Biochemist: The target is a pentatricopeptide repeat-containing protein from Sapindales: MSMVGDGFVVFSAILRRGFNLDVMTFTHLIKGLFTKGRPMEATRLLNKMIVFGCRPDVVTFATLIHGLCRSDNPIVALELHEHVVNGNSKYGVTCKPNIVWYGSIIDGLCKDGFTDKAKELFSKMKGNGCW

The starting nanobody, numbered sequentially, is: QVQLQESGGGLVQAGGSLRLTCALSERTLFISTMGWFRQPPGKEREFVASLRWRRGTTHYTDSVKGRFTISRDNAENTLYLQMNSLKTEDTAVYYCAASERIRALREEDYDYWGQGTQVTVSS

Predicted starting complex, target first:
Amino acid sequence: MSMVGDGFVVFSAILRRGFNLDVMTFTHLIKGLFTKGRPMEATRLLNKMIVFGCRPDVVTFATLIHGLCRSDNPIVALELHEHVVNGNSKYGVTCKPNIVWYGSIIDGLCKDGFTDKAKELFSKMKGNGCW
Amino acid sequence: QVQLQESGGGLVQAGGSLRLTCALSERTLFISTMGWFRQPPGKEREFVASLRWRRGTTHYTDSVKGRFTISRDNAENTLYLQMNSLKTEDTAVYYCAASERIRALREEDYDYWGQGTQVTVSS
Repeated sequence: MSMVGDGFVVFSAILRRGFNLDVMTFTHLIKGLFTKGRPMEATRLLNKMIVFGCRPDVVTFATLIHGLCRSDNPIVALELHEHVVNGNSKYGVTCKPNIVWYGSIIDGLCKDGFTDKAKELFSKMKGNGCW
Repeated sequence: QVQLQESGGGLVQAGGSLRLTCALSERTLFISTMGWFRQPPGKEREFVASLRWRRGTTHYTDSVKGRFTISRDNAENTLYLQMNSLKTEDTAVYYCAASERIRALREEDYDYWGQGTQVTVSS
């Protein structure tokens, strides 16, 4: 059974089995949704993860950033990045992005023609010492 | 909410051309795919064409390939369907549709729908 075709069905089945859902399981489901071309459902699953009380980590956010950038959503990825790096994080967590993280967003912005936003983010990356 | 409004339908002679227009609301951030469907008289609604909004990738049902062209204008938030070499079997109500999915070919893949515009091709 492909996780991608039945992302919410798989999630529901895990809950019904008396689950011990963890960050890795949610991240797996998120990646599956991106593979099936359902980027906004993947983003909404992050919200369910938080409501469920499962704290996202840097791997979870990197998975989302990568998936969004590859699914025509670098602006959504940039928005998520801003929430994660700022102290008033919507998700209750802050993370320090690495160069792969920045590179994914910058590349996605460039491919979609958001050159000014890509340049601005590149400057922020260099200013933060991330190479 | 995304709101879609079709225009450009009408009566046209077989062999003629018509261009359909779909105006989108200014809330297009989460829309990944746009498409056209049609419902011929007495038949179920069927897929015509789709366009991956940001990448421009297109798909067409076999019966319209080479005759119909789906395109867009980002500046005007507008989707087009250029219909050339029209046949009487192209007579249908044409619907514009939008999806959050990057691969949307089936009716159930689309989240937002216009009201439809009638295209009638006379012999």

Structural biologist: Every structure described here, and every gain or loss, is a computational estimate rather than a measurement.

Biochemist: What do the binder mutations Arg52Ile and Arg103His do?

Structural biologist: Arg52 in CDR2 forms a salt bridge with target Asp72, and Arg103 in CDR3 hydrogen-bonds to the backbone of target Thr35. The variant is a far poorer predicted binder, with no reliable placement on the target. Losing the charge pair may matter, but the two mutations cannot be separated here.

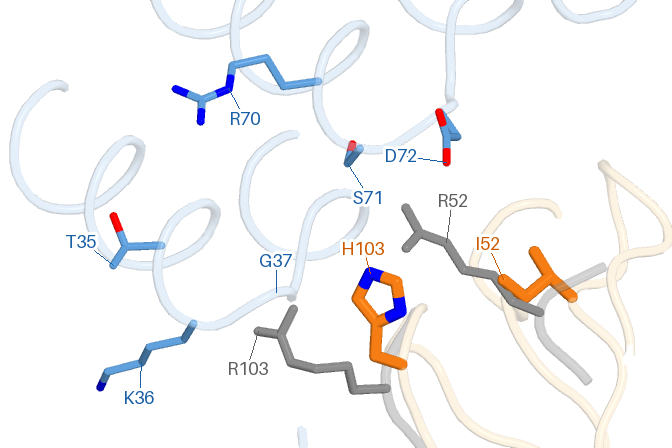
Arg52Ile and Arg103His near target Thr35 and Asp72, with old side chains gray, new ones orange and target residues blue. Throughout, dashed lines are the polar contacts of just the one model drawn; the text follows the consensus of the predictions, so the two can differ.

Biochemist: Back on the starting design, what about Arg101Tyr with Arg103Lys?

Structural biologist: Arg101 in CDR3 lies against target Arg38 despite their like charges, while Arg103 bonds to target Thr35. The calculation strongly disfavors the pair. The complex is too uncertain to read, but removing an apparent repulsion evidently does not guarantee a gain.

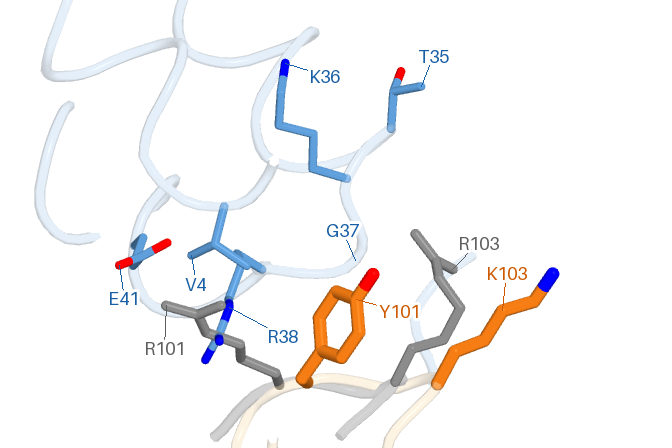
Arg101Tyr and Arg103Lys near target Thr35, Arg38 and Glu41.

Biochemist: And Arg103Thr alone?

Structural biologist: This again replaces the arginine that reaches target Thr35. The predicted effect is positive, and the variant becomes the baseline. Thr103 makes no lasting contact and binder Leu29 leaves target Val76, but binder Arg101 gains a salt bridge with target Glu41. The shorter side chain may let CDR3 settle more favorably.

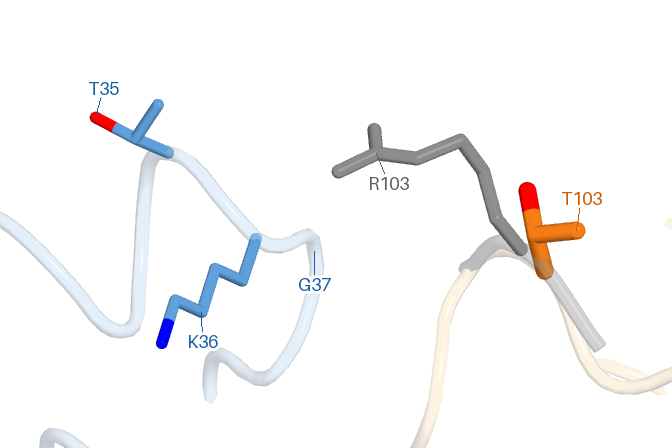
Arg103Thr beside target Thr35, Lys36 and Gly37.

Biochemist: With Thr103 in place, how do Arg55Phe and Arg101Gln fare?

Structural biologist: Arg55 in CDR2 pairs with target Asp72 and Asp112, and Arg101 with target Glu41. This variant is expected to be a much weaker binder. No dependable arrangement emerges, plausibly because neither neutral replacement can keep those salt bridges.

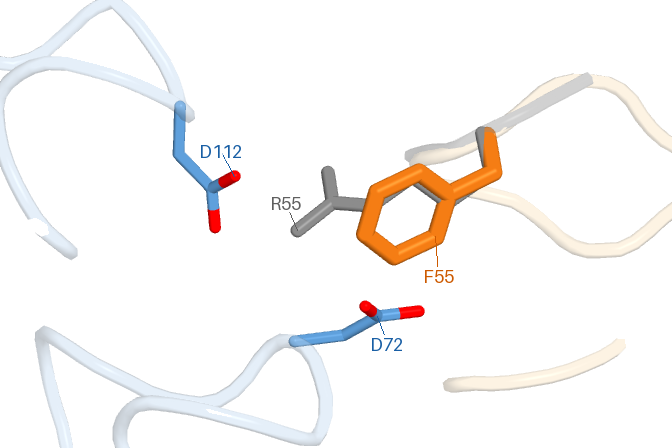
Arg55Phe, overlaid on the earlier design's pose, near target Asp72 and Asp112.

Biochemist: What happens with Arg54Trp and Arg55His?

Structural biologist: Both CDR2 arginines engage target Asp72 and Asp112, with Arg54 also bonding to the backbone of the former. The predicted effect is strongly negative. The new contacts are unresolved, though I infer that this acidic patch prefers flexible, positive side chains to aromatic rings.

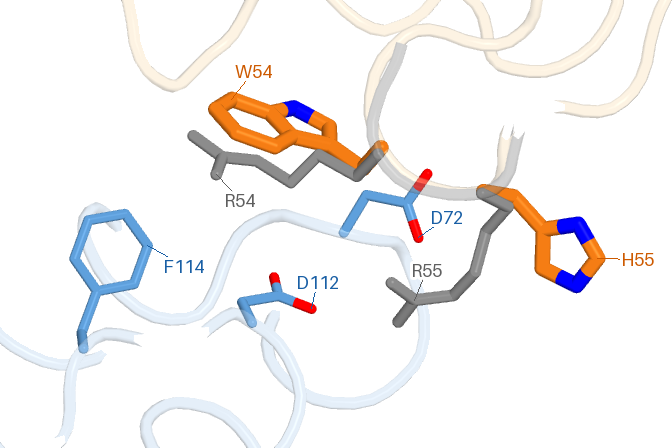
Arg54Trp and Arg55His, overlaid on the earlier design's pose, near target Asp72, Asp112 and Phe114.

Biochemist: The next step combines Leu29His and Ile102Leu. Where do they sit?

Structural biologist: Leu29 in CDR1 rests on target Ile75. Ile102 in CDR3 touches target Gly37, Pro39 and Ser71, and shares a backbone hydrogen bond with that glycine. The result is a better predicted binder, so both mutations carry forward. His29 still meets Ile75, while Leu102 keeps the old contacts and adds target Asp72. Leucine's different branching may fit better, although either mutation could supply the gain.

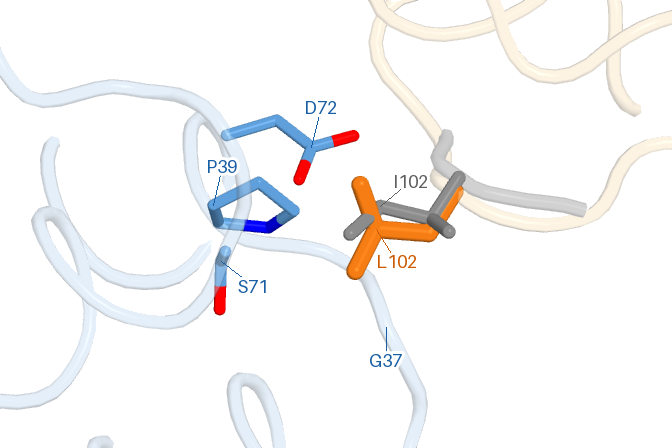
Ile102Leu among target Gly37, Pro39, Ser71 and Asp72.

Biochemist: What does Arg101Leu do by itself?

Structural biologist: It replaces the arginine that lies against target Arg38 and pairs with target Glu41. It is heavily disfavored by the calculation. Leucine keeps the Arg38 contact but loses the salt bridge, suggesting that attraction to Glu41 outweighs the neighboring repulsion.

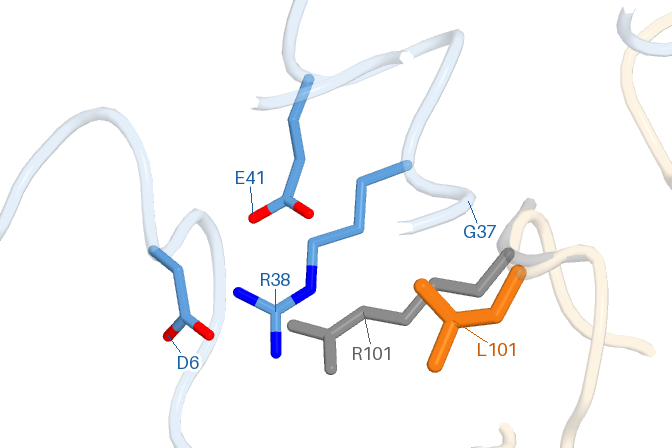
Arg101Leu near target Gly37, Arg38 and Glu41.

Biochemist: How about Ser32Val with Arg101Asp?

Structural biologist: Ser32 in CDR1 only grazes target Pro39, Ser71 and Asn73, while Arg101 holds target Glu41. A far weaker binder is expected. There is no trustworthy model of the contacts, but aspartate would probably turn the attraction to Glu41 into repulsion. Valine's share is unknown.

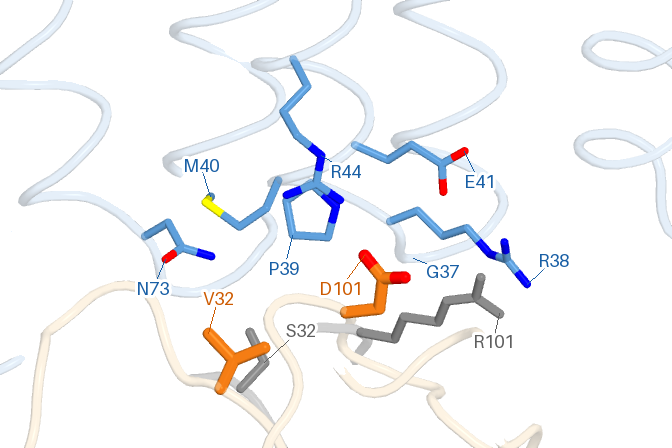
Arg101Asp and Ser32Val near target Arg38, Pro39, Glu41 and Asn73.

Biochemist: And Ser32Pro with Arg52Gln?

Structural biologist: Ser32 has those same glancing contacts, and Arg52 pairs with target Asp72. The predicted effect is large and negative, leaving the binding geometry uncertain. Glutamine cannot make the salt bridge, and proline might distort CDR1; either could be responsible.

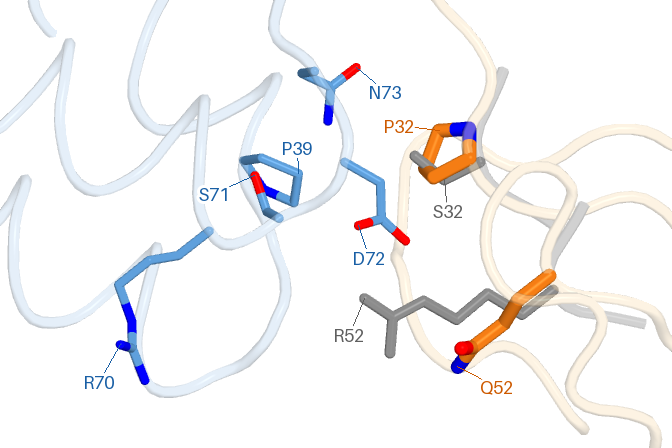
Ser32Pro and Arg52Gln near target Pro39, Ser71, Asp72 and Asn73.

Biochemist: What comes of Trp53Arg and Arg54Lys in CDR2?

Structural biologist: Trp53 has no consistent partner on the target. Arg54 touches target Asp72 and Asp112, bonding to the first one's backbone and forming a salt bridge with the second. The calculation favors this pair, which joins the baseline. Arg53 also lacks a stable contact, and Lys54 touches both aspartates without either bond, so the contacts do not explain the gain. Extra positive charge near an acidic patch is one possibility.

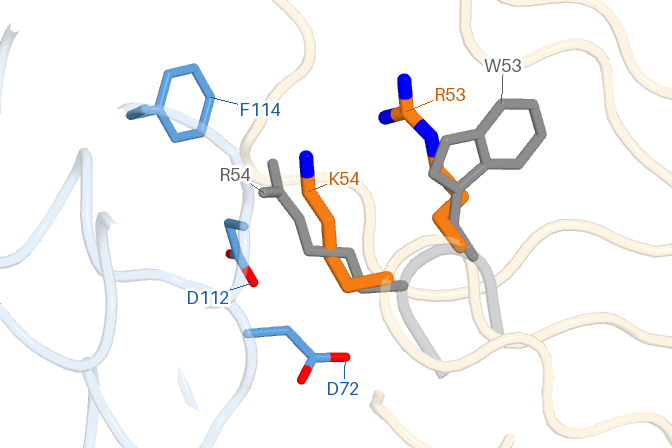
Arg54Lys and Trp53Arg with target Asp72, Asp112 and Phe114.

Biochemist: From there, what about Ser32Ile and Leu102Asn?

Structural biologist: Ser32 skims the target around Pro39 and Ser71, and Leu102 covers target Gly37, Pro39, Ser71 and Asp72. This is a much poorer predicted binder. Ile32 now presses against Pro39 and Ser71, and binder Arg55 gains a hydrogen bond to the backbone of target Arg70, but Asn102 retains only the Gly37 contact and backbone bond. The lost leucine packing may outweigh those additions.

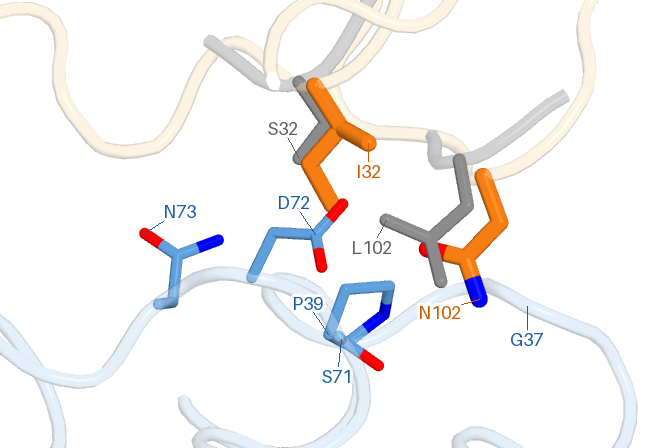
Leu102Asn and Ser32Ile among target Gly37, Pro39, Ser71 and Asp72.

Biochemist: How does the step with Lys54Arg and Arg101His turn out?

Structural biologist: Lys54 lies against target Asp72 and Asp112, and Arg101 pairs with target Glu41. The variant is expected to be a weaker binder. Arg54 touches the same aspartates, while His101 stays against target Arg38 and hydrogen-bonds to Glu41. That bond may only partly replace the salt bridge, though neither mutation is isolated.

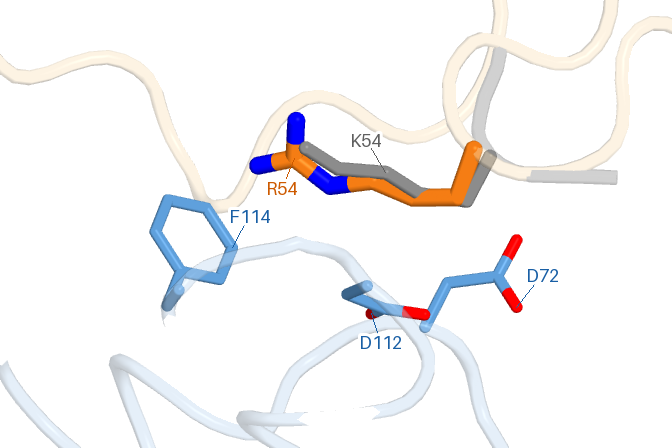
Lys54Arg beside target Asp72, Asp112 and Phe114.

Biochemist: What about Glu100Gln alone?

Structural biologist: Glu100 in CDR3 rests against target Met40 and forms a salt bridge with target Arg44. The predicted effect is sharply negative. Glutamine still touches Met40 and hydrogen-bonds to Arg44. With shape nearly unchanged, the missing negative charge is the likely cause.

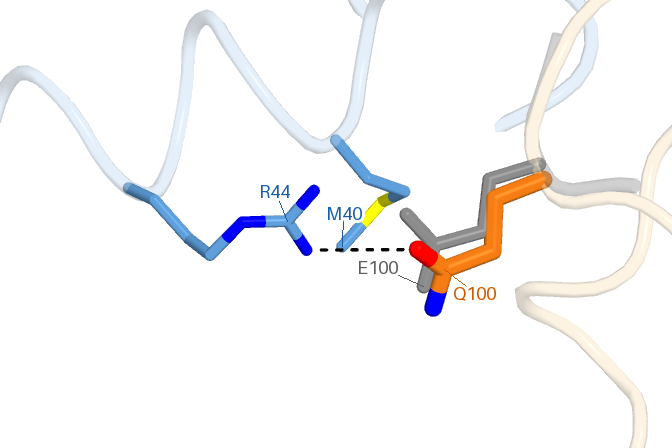
Glu100Gln beside target Met40 and Arg44.

Biochemist: And Phe30Leu together with Lys54Phe?

Structural biologist: Phe30 in CDR1 sits on target Met40, and Lys54 on target Asp72 and Asp112. The combination is strongly disfavored by the calculation and cannot be placed reliably. Losing an aromatic contact with methionine could hurt, as could putting a nonpolar ring beside two carboxylates.

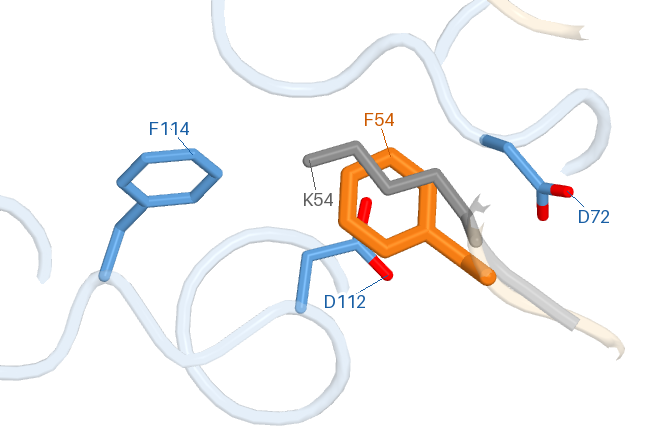
Lys54Phe near target Asp72, Asp112 and Phe114.

Biochemist: What do Arg101Tyr and Leu102Ala give?

Structural biologist: Arg101 supplies the bridge to target Glu41, and Leu102 fills the surface around target Pro39 and Ser71. Replacing them gives a far poorer predicted binder. Its contacts are unclear, but tyrosine lacks the charge and alanine is probably too small to cover that surface.

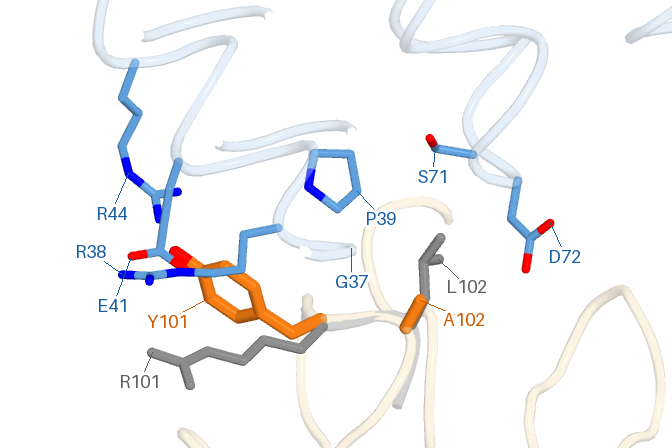
Arg101Tyr and Leu102Ala, overlaid on the earlier design's pose, near target Arg38, Pro39, Glu41 and Ser71.

Biochemist: How do Arg55Gln and Arg101Leu compare with the baseline?

Structural biologist: These arginines pair with target Asp72 and Glu41, respectively. Much weaker binding is expected, and no convincing complex emerges. Arg101Leu is already costly alone on an earlier baseline, so this says little about Gln55 itself.

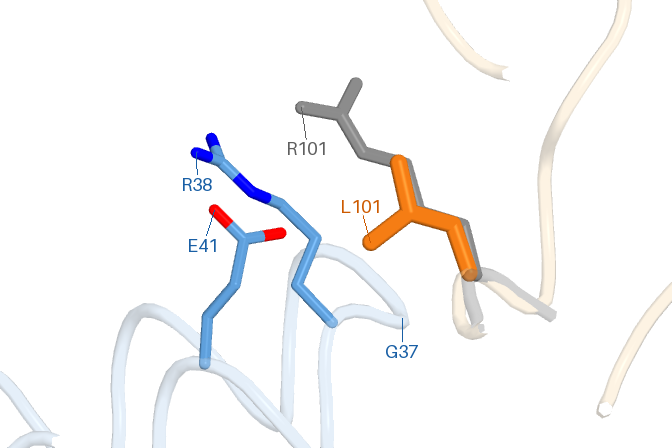
Arg101Leu, overlaid on the earlier design's pose, beside target Gly37, Arg38 and Glu41.

Biochemist: What about Arg101Ser with Leu102Asp?

Structural biologist: Arg101 meets target Arg38 and Glu41, while Leu102 contacts target Gly37, Pro39, Ser71 and Asp72. The calculation disfavors the pair by a wide margin, without settling on a geometry. Serine presumably forfeits the salt bridge, and aspartate may be repelled by Asp72.

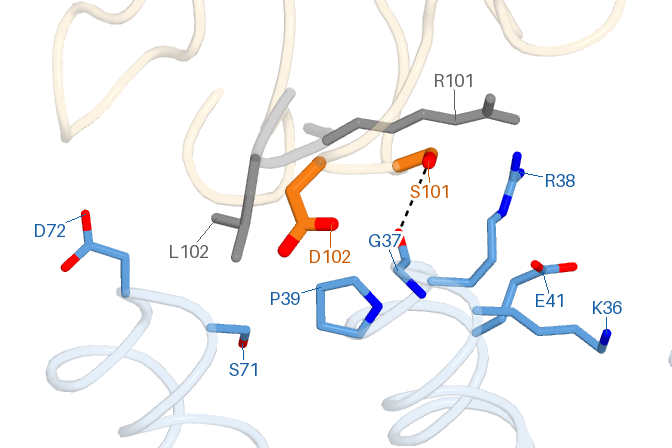
Leu102Asp and Arg101Ser near target Arg38, Pro39, Glu41 and Asp72.

Biochemist: Which design comes out best overall?

Structural biologist: The one carrying Leu29His, Trp53Arg, Arg54Lys, Ile102Leu and Arg103Thr. It is a far better predicted binder than the start, with a confidently modelled interface. Its sequence is: QVQLQESGGGLVQAGGSLRLTCALSERTHFISTMGWFRQPPGKEREFVASLRRKRGTTHYTDSVKGRFTISRDNAENTLYLQMNSLKTEDTAVYYCAASERLTALREEDYDYWGQGTQVTVSS

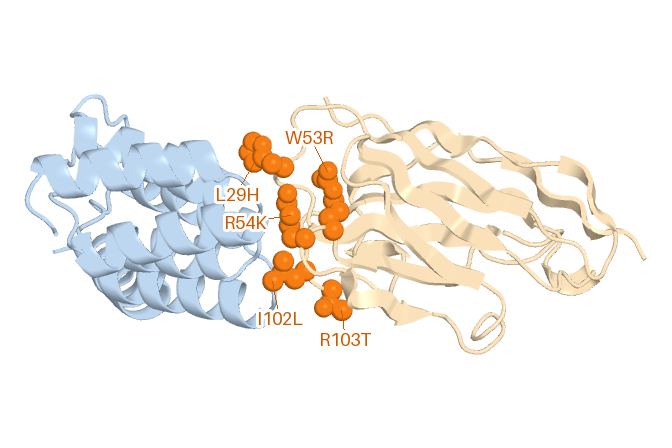
The whole final complex, with the target pale blue, the binder pale orange and side chains that differ from the start as orange spheres.

Biochemist: So what does this target want from a binder?

Structural biologist: The predictions favor matched charges in CDR3: a negative Glu100 for target Arg44 and a positive Arg101 for target Glu41, even with target Arg38 close by. Single mutations support both. Beside them, they favor leucine at binder position 102, covering target Pro39 and Ser71 while its backbone bonds to target Gly37, and threonine over arginine at 103.

Evidence elsewhere comes from paired mutations and is less certain. It favors a positive CDR2, with Arg52, Lys54 and Arg55 facing the target's Asp72 and Asp112 patch. In CDR1, the favored design keeps Phe30 on target Met40 and His29 on target Ile75. The predictions argue against neutralizing binder positions 100 or 101, making 102 small or polar, and trading the positive CDR2 contacts for neutral or aromatic side chains.